Designing a minibinder against Paenibacillus FliW

The target is the flagellar assembly factor FliW from Paenibacillus.

Target sequence: MNRSEIISFSKGLPGFEELKQYVLEEHNEVFSYLKSTEREEVSFVVVDPFPFFPEYEFQASEEALEEIEFVDGENLEIKCIVTLHSNVQKTTANLLAPLIINANKKQGKQIVLHDNGYTAKHLLWPNVIHTEGGDR

Starting binder sequence: SKLIRREPDGKLYIPKRGEYISKSKEELLKELKEVEKEAKKYGVEIEFNEEMKDNPLMLYVLIFILDLGIEEAKKELQQ

This is the structural model for those sequences.
Amino acid sequence: MNRSEIISFSKGLPGFEELKQYVLEEHNEVFSYLKSTEREEVSFVVVDPFPFFPEYEFQASEEALEEIEFVDGENLEIKCIVTLHSNVQKTTANLLAPLIINANKKQGKQIVLHDNGYTAKHLLWPNVIHTEGGDR
Amino acid sequence: SKLIRREPDGKLYIPKRGEYISKSKEELLKELKEVEKEAKKYGVEIEFNEEMKDNPLMLYVLIFILDLGIEEAKKELQQ
């Protein structure tokens, strides 16, 4: 699809509460931009988190789902804001505050998770050293 | 579990996955080489771990960051 549809964030995004209309524009198969239609210089780089973080899971409250007019049986898109860095190992995704997007209703919301151990700065390429030994 | 679970009072579902990668690792490595050549012309540099080239998702990340750096450098030259 050559044109992206406008998605309404009725409560805006934290820090940009006055901006409520965005276009989700695909850049390539992995990265998209969430661009404000109201202030041209405001945009966010976003990704689908699940290919990078296959264990990622969370609950959305009924209140959050109602705000985006979610109805059982609809598909829900999940995106996470990425902070890019020229040292690619420092590039991060915000898993603490995912965007939930109801594409059918063109409504989105950024929610903040709690009590699940996620942070705003999860590395896309983690420096995880495989733990060896018998503690597992 | 890897799955987003549906709960009676806090509903989540599993997003679709797995259709991002239509290009082979070899195609992405070729694209990366071309973008690196262009980046050199504009003085755009990134630092990365060579092991990232074994992961097609990371190849997309490398290419994307270089592309953005080139776009930014071109805008500065137009000023």
């Amino acid at each position: 699809m050559n044109r992206s549809e406008i998605i309404s964030f009725s409560k805006g995004l934290p820090g940009f509460e006055e901006l409520k209309q965005y276009v989700l524009e695909e850049h390539n198969e992995v990265f998209s931009y969430l661009k404000s239609t109201e202030r041209e210089e405001v945009s966010f780089v976003v990704v689908d988190p699940f290919p990078f973080f296959p264990e990622y899971e969370f609950q959305a409250s009924e209140e959050a789902l109602e705000e985006i007019e979610f109805v059982d049986g609809e598909n829900l898109e999940i995106k996470c804001i990425v902070t890019l860095h020229s040292n690619v190992q420092k590039t991060t995704a915000n898993l603490l505050a995912p965007l939930i997007i109801n594409a059918n209703k063109k409504q989105g919301k950024q929610i903040v998770l709690h009590d699940n151990g996620y942070t705003a700065k999860h590395l896309l390429w983690p420096n995880v050293i495989h733990t060896e030994g018998g503690d597992r | 579990s890897k799955l987003i679970r549906r709960e009676p009072d806090g509903k989540l579902y599993i997003p679709k996955r797995g259709e991002y990668i239509s290009k082979s690792k070899e195609e992405l490595l070729k694209e990366l080489k071309e973008v690196e050549k262009e980046a050199k012309k504009y003085g755009v540099e990134i630092e990365f771990n060579e092991e990232m080239k074994d992961n097609p998702l990371m190849l997309y990340v490398l290419i994307f960051i270089l592309d953005l750096g080139i776009e930014e450098a071109k805008k500065e030259l137009q000023q």

All structures and binding outcomes here are computed predictions, not measurements.

The first candidate, S1Y/Y13I/Y60V, is predicted to bind about as well as the starting design, which remains the running best. Binder positions 1 and 13 have no lasting target contact before or after. Binder Tyr60 lies against the target's Asn28–Val30 loop and hydrogen-bonds to Glu29, while valine only grazes that loop, so those contacts seem dispensable here.

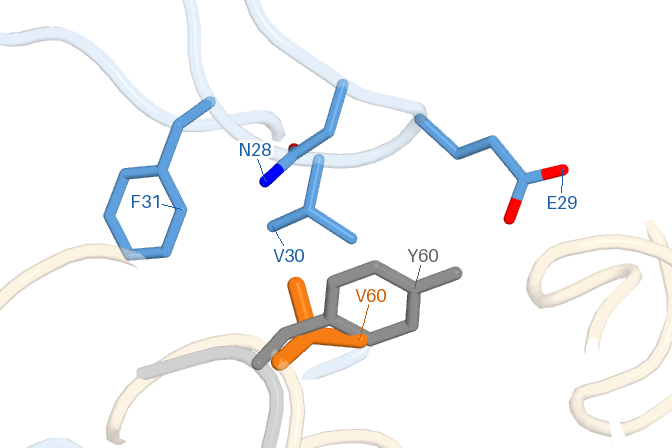
Y60V beside target Asn28, Glu29, Val30 and Phe31, with the old side chain gray, the new one orange and target residues blue. Only one of the repeated predictions is pictured each time, with dashes for its possible hydrogen bonds; some don't hold up in repeat predictions, and the text doesn't count them.

F64E is predicted to bind far more weakly and is dropped. Phe64, on the binder's third helix, sits among target His27, Phe31, Tyr33, Val45 and Leu84. Glutamate instead hydrogen-bonds to target Asn28 and the Glu29 backbone, and the binder docks differently. This largely hydrophobic patch probably cannot accommodate a charge.

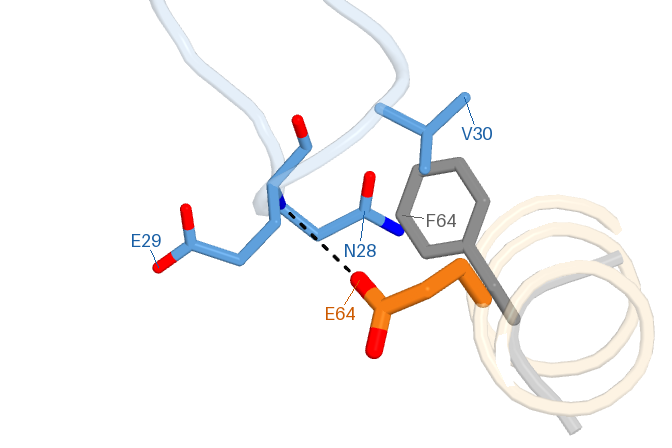
F64E near target Asn28, Glu29 and Val30, with the old binder overlaid on the new pose.

L68H is predicted to boost binding and becomes the running best. One helical turn beyond binder Phe64, leucine hardly reaches target Tyr33 and Leu84. Histidine rests against both and hydrogen-bonds to Tyr33, while binder Asp67 gains a hydrogen bond to target His27. A polar ring plausibly suits this edge of the patch.

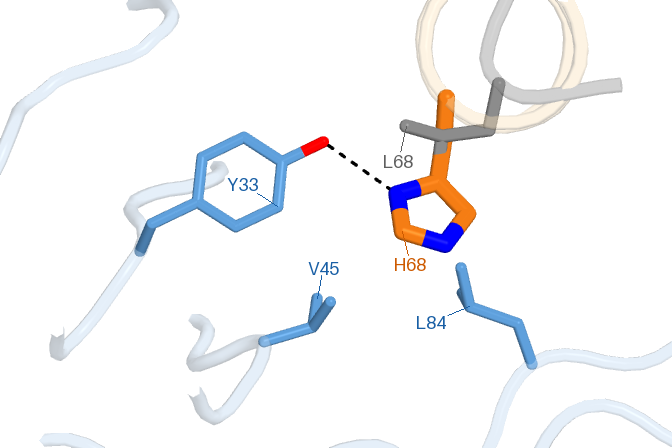
L68H with target Tyr33, Val45 and Leu84.

L12Y/I21L/L57A outperforms the running best in silico and replaces it. On the binder's second strand, Leu12 only brushes the target, whereas tyrosine contacts target Glu62, Leu65 and Phe70 and pairs its backbone with Ala60. Binder Leu21 settles against target Glu29 and Pro51, where isoleucine merely skimmed Glu29. Binder Ala57 keeps target Pro51 and Phe52 but gives up Val30. This comparison alone cannot divide the credit.

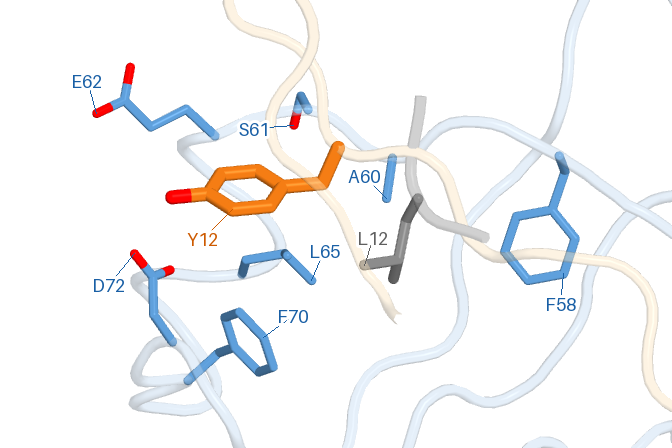
L12Y with target Phe58, Ala60, Glu62, Leu65 and Phe70.

L21I is predicted to bind worse and is rejected. Restoring isoleucine in this binder loop keeps the contact with target Pro51 but loses Glu29. This lone reversal supports a contribution from leucine, perhaps because branching farther from the backbone lets it reach both.

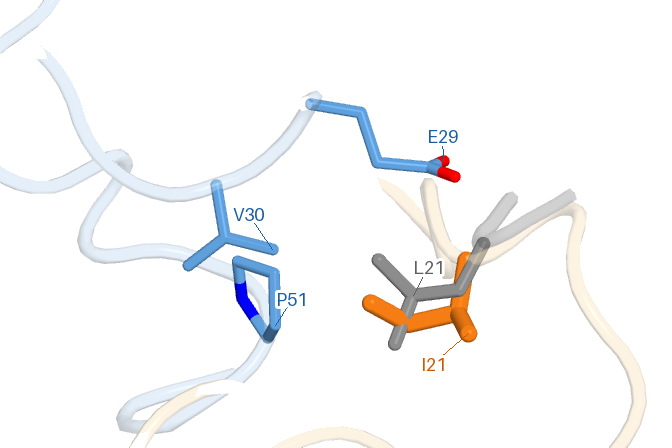
L21I with target Glu29, Val30 and Pro51.

I4V/S22E/E71K underperforms in silico and is set aside. The shorter binder Val4 keeps target Phe70 and Leu76 but loses Asn75. Binder Glu22 trades serine's side-chain hydrogen bond to target Glu29 for a meeting of like charges, and binder Lys71 approaches target Lys35. Repulsion or lost packing could each be responsible.

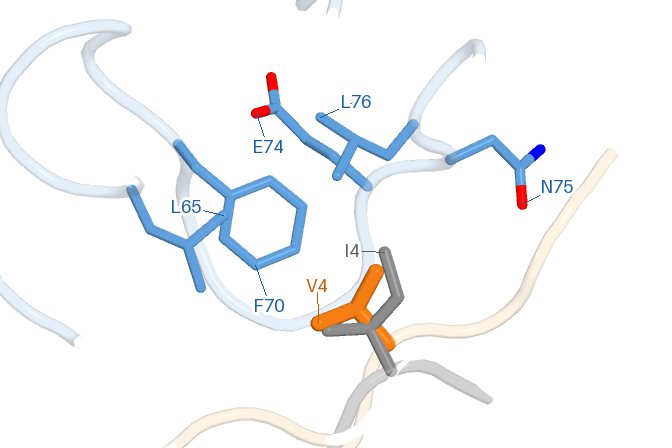
I4V with target Leu65, Phe70, Asn75 and Leu76.

P15A leaves predicted binding essentially unchanged and is not kept. In this binder loop, alanine contacts target Glu57, which proline only grazes, but neighboring Lys16 loses its salt bridge to target Glu55. Gains and losses may cancel.

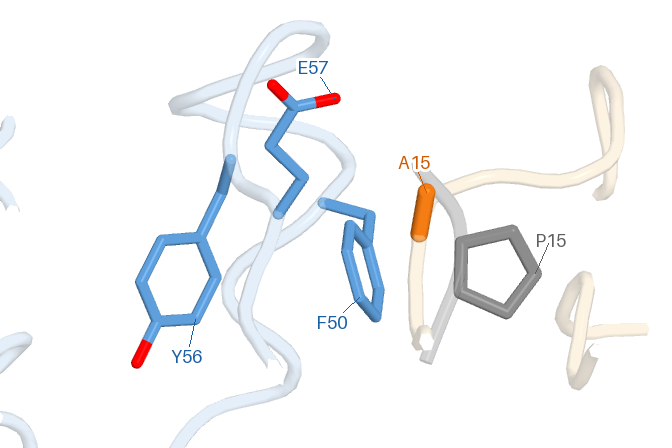
P15A with target Phe50, Tyr56 and Glu57.

N49L is computed to be neutral, so the running best stands. Leucine in this binder loop meets target Gln89 and Trp125 more fully than asparagine does, yet the extra contact brings no evident benefit.

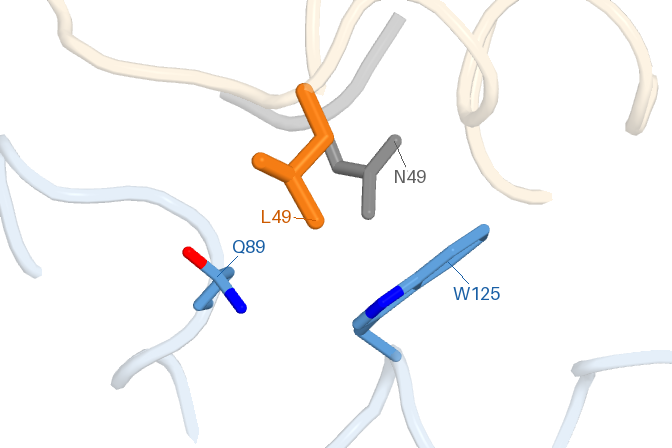
N49L with target Gln89 and Trp125.

F48Y/V61L/D67E performs about the same in silico and is not adopted. Binder Tyr48 still touches target Val88, and binder Glu67 preserves the hydrogen bond to target His27. Binder Leu61 retains target Phe31, Phe52 and Leu124 while adding Val88 and Thr91. These conservative mutations keep each position's chemistry, which probably explains the tolerance.

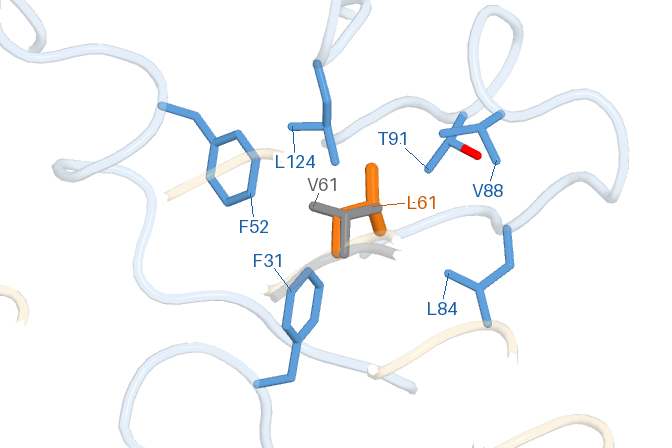
V61L with target Phe31, Phe52, Val88, Thr91 and Leu124.

With K16P/E47A/A57G, predicted binding is again level, and nothing is carried forward. Binder Pro16 replaces the salt bridge to target Glu55 with contacts along Glu55–Glu57, and binder Gly57 largely withdraws from target Pro51 and Phe52. Binder Ala47 keeps the hydrogen bonds to target Ser86 and Val88, which run between backbones and need no glutamate side chain.

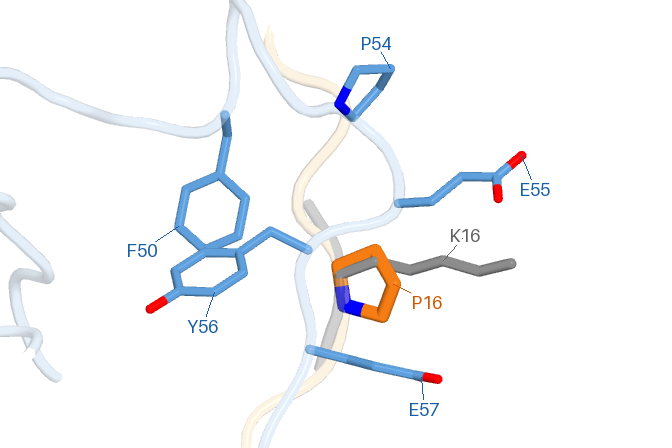
K16P with target Phe50, Glu55, Tyr56 and Glu57.

E51R makes no appreciable difference to predicted binding and is left out. Both residues, on the binder's second helix, lean against target Trp125, suggesting that the sign of the charge matters little here.

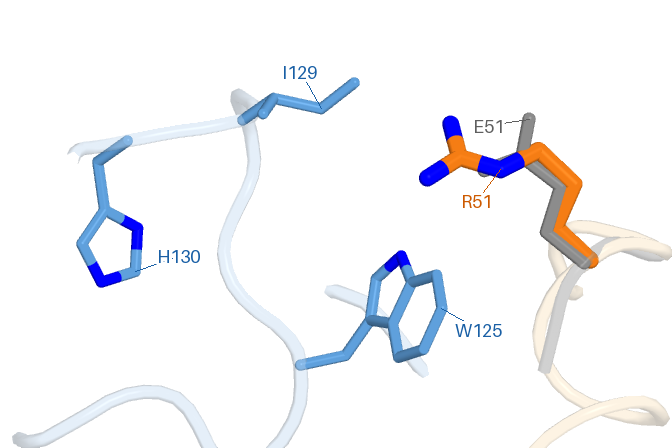
E51R with target Trp125, Ile129 and His130.

M52G/V61Y/F64L is computed to be strongly unfavorable and is discarded. Glycine removes binder Met52's packing against target Val88, Gln89 and Trp125. Binder Tyr61 gains hydrogen bonds to target Thr91 and the Val88 backbone but leaves Phe52 and Leu124. Binder Leu64 loses target Tyr33, Val45 and Leu84. The new hydrogen bonds apparently cannot repay the lost hydrophobic contact, though no single mutation can be blamed.

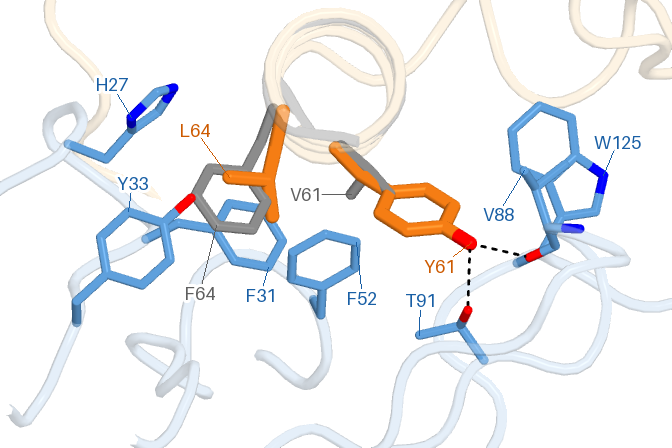
V61Y and F64L with target His27, Phe31, Tyr33, Phe52, Val88, Thr91 and Trp125.

S22R is predicted to bind much like the running best, which stays. Binder Arg22 keeps the backbone hydrogen bond to target Glu29 and lies against that residue, so serine's side-chain hydrogen bond appears replaceable.

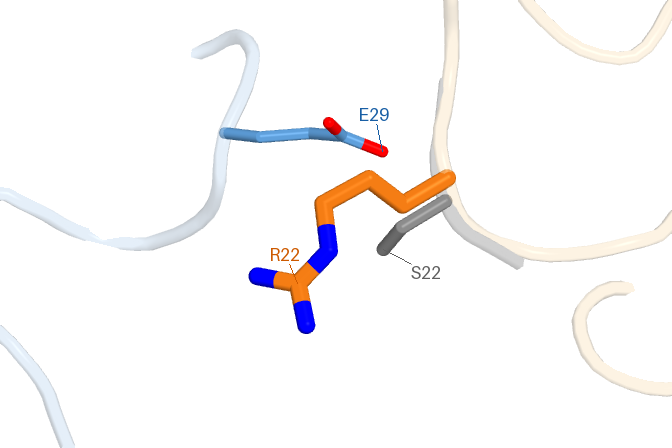
S22R with target Glu29.

F64M also comes out even in silico and is not retained. Methionine keeps target His27, Phe31, Tyr33 and Val45, losing only Leu84. Unlike glutamate, it is nonpolar, so the patch seems to need hydrophobic filling but not necessarily a ring.

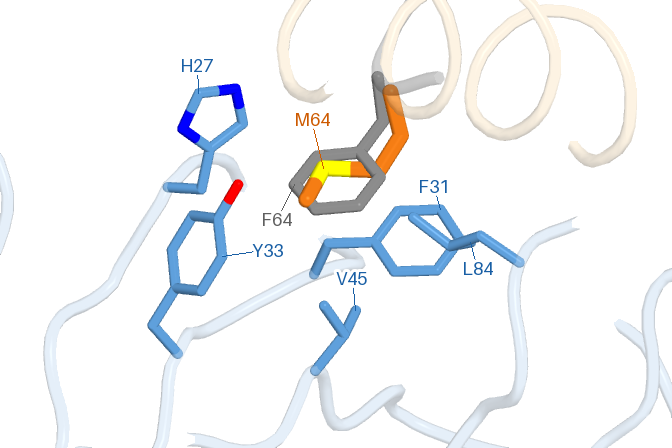
F64M with target His27, Phe31, Tyr33, Val45 and Leu84.

Y12L/E47F/Y60S is predicted to diminish binding sharply and is rejected. Binder Leu12 loses tyrosine's contacts, including the backbone pairing with target Ala60, and the pose shifts. Binder Phe47 keeps its backbone hydrogen bonds, while binder Ser60 only skims the target's Asn28–Val30 loop. Since positions 47 and 60 tolerated other mutations, suspicion falls on losing Tyr12, without proof.

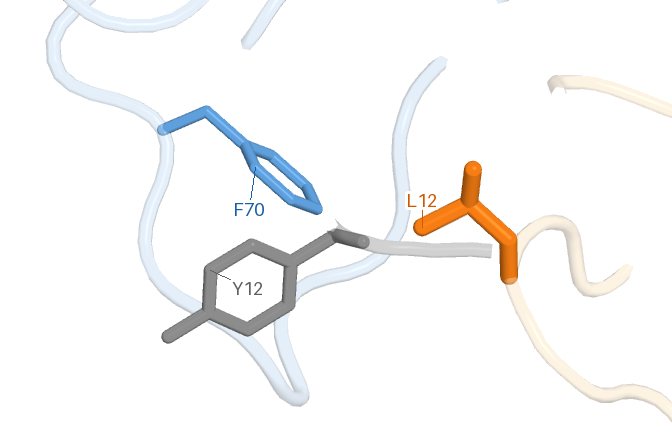
Y12L near target Phe70, with the old binder overlaid on the new pose.

A57F/H68F/E71M is predicted to bind more weakly and is dropped. Binder Phe57 adds target Val128, Ile129 and Thr131, binder Phe68 stays against target Tyr33 but cannot hydrogen-bond to it, and binder Met71 just brushes Tyr33. The pose shifts, and binder Ile4 loses its contacts. Extra bulk at 57 or the missing hydrogen bond may be the cause.

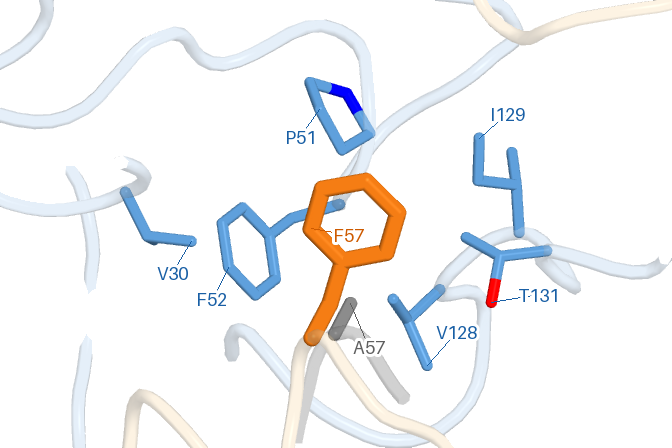
A57F with target Pro51, Phe52, Val128, Ile129 and Thr131.

Y12L/M52D/E71K is predicted to bind far worse and is not kept. Binder Leu12 again loses touch with the target as the pose shifts. Binder Asp52 exchanges methionine's packing for a hydrogen bond to target Trp125, and binder Lys71 scarcely reaches target Tyr33. Positions 12 and 52 are both plausible causes, but neither is tested alone.

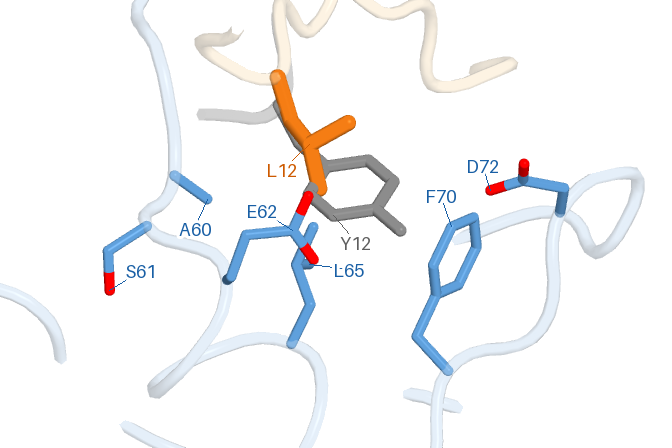
Y12L with target Ala60, Glu62, Leu65, Phe70 and Asp72.

The overall best design carries L12Y/I21L/L57A/L68H. It is predicted to bind far better than the start, and its interface is modelled with confidence.

Final binder sequence: SKLIRREPDGKYYIPKRGEYLSKSKEELLKELKEVEKEAKKYGVEIEFNEEMKDNPAMLYVLIFILDHGIEEAKKELQQ

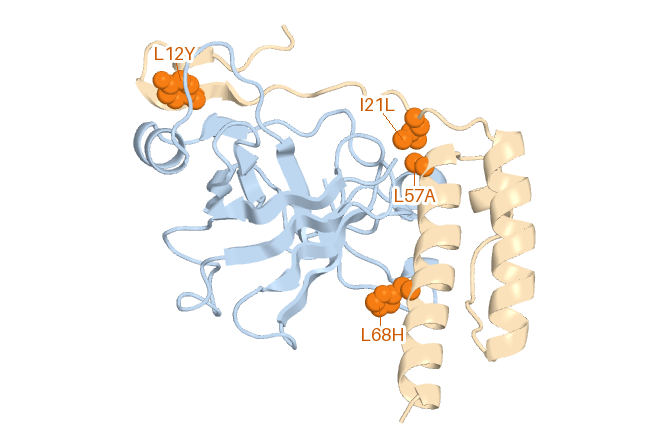
The final complex, with the target pale blue, the binder pale orange and the side chains that differ from the start as orange spheres.

The predictions favor phenylalanine or methionine at binder position 64, filling the patch around target Phe31, Tyr33 and Val45, with histidine at 68 hydrogen-bonding to Tyr33. They prefer leucine to isoleucine at binder 21, against target Glu29 and Pro51. Less directly, they support binder Tyr12 against target Leu65 and Phe70, binder Met52 against target Val88 and Trp125, valine or leucine at binder 61, and a small residue at 57. Backbone pairing with target Phe58, Ala60, Ser86 and Val88 completes the modelled interface, while binder side chains at 47, 49 and 51 appear more forgiving.

The clearest thing to avoid is glutamate at binder 64. Combined mutations also caution against removing binder Tyr12 or Met52, adding bulk at 57, or placing like charges beside target Glu29 and Lys35.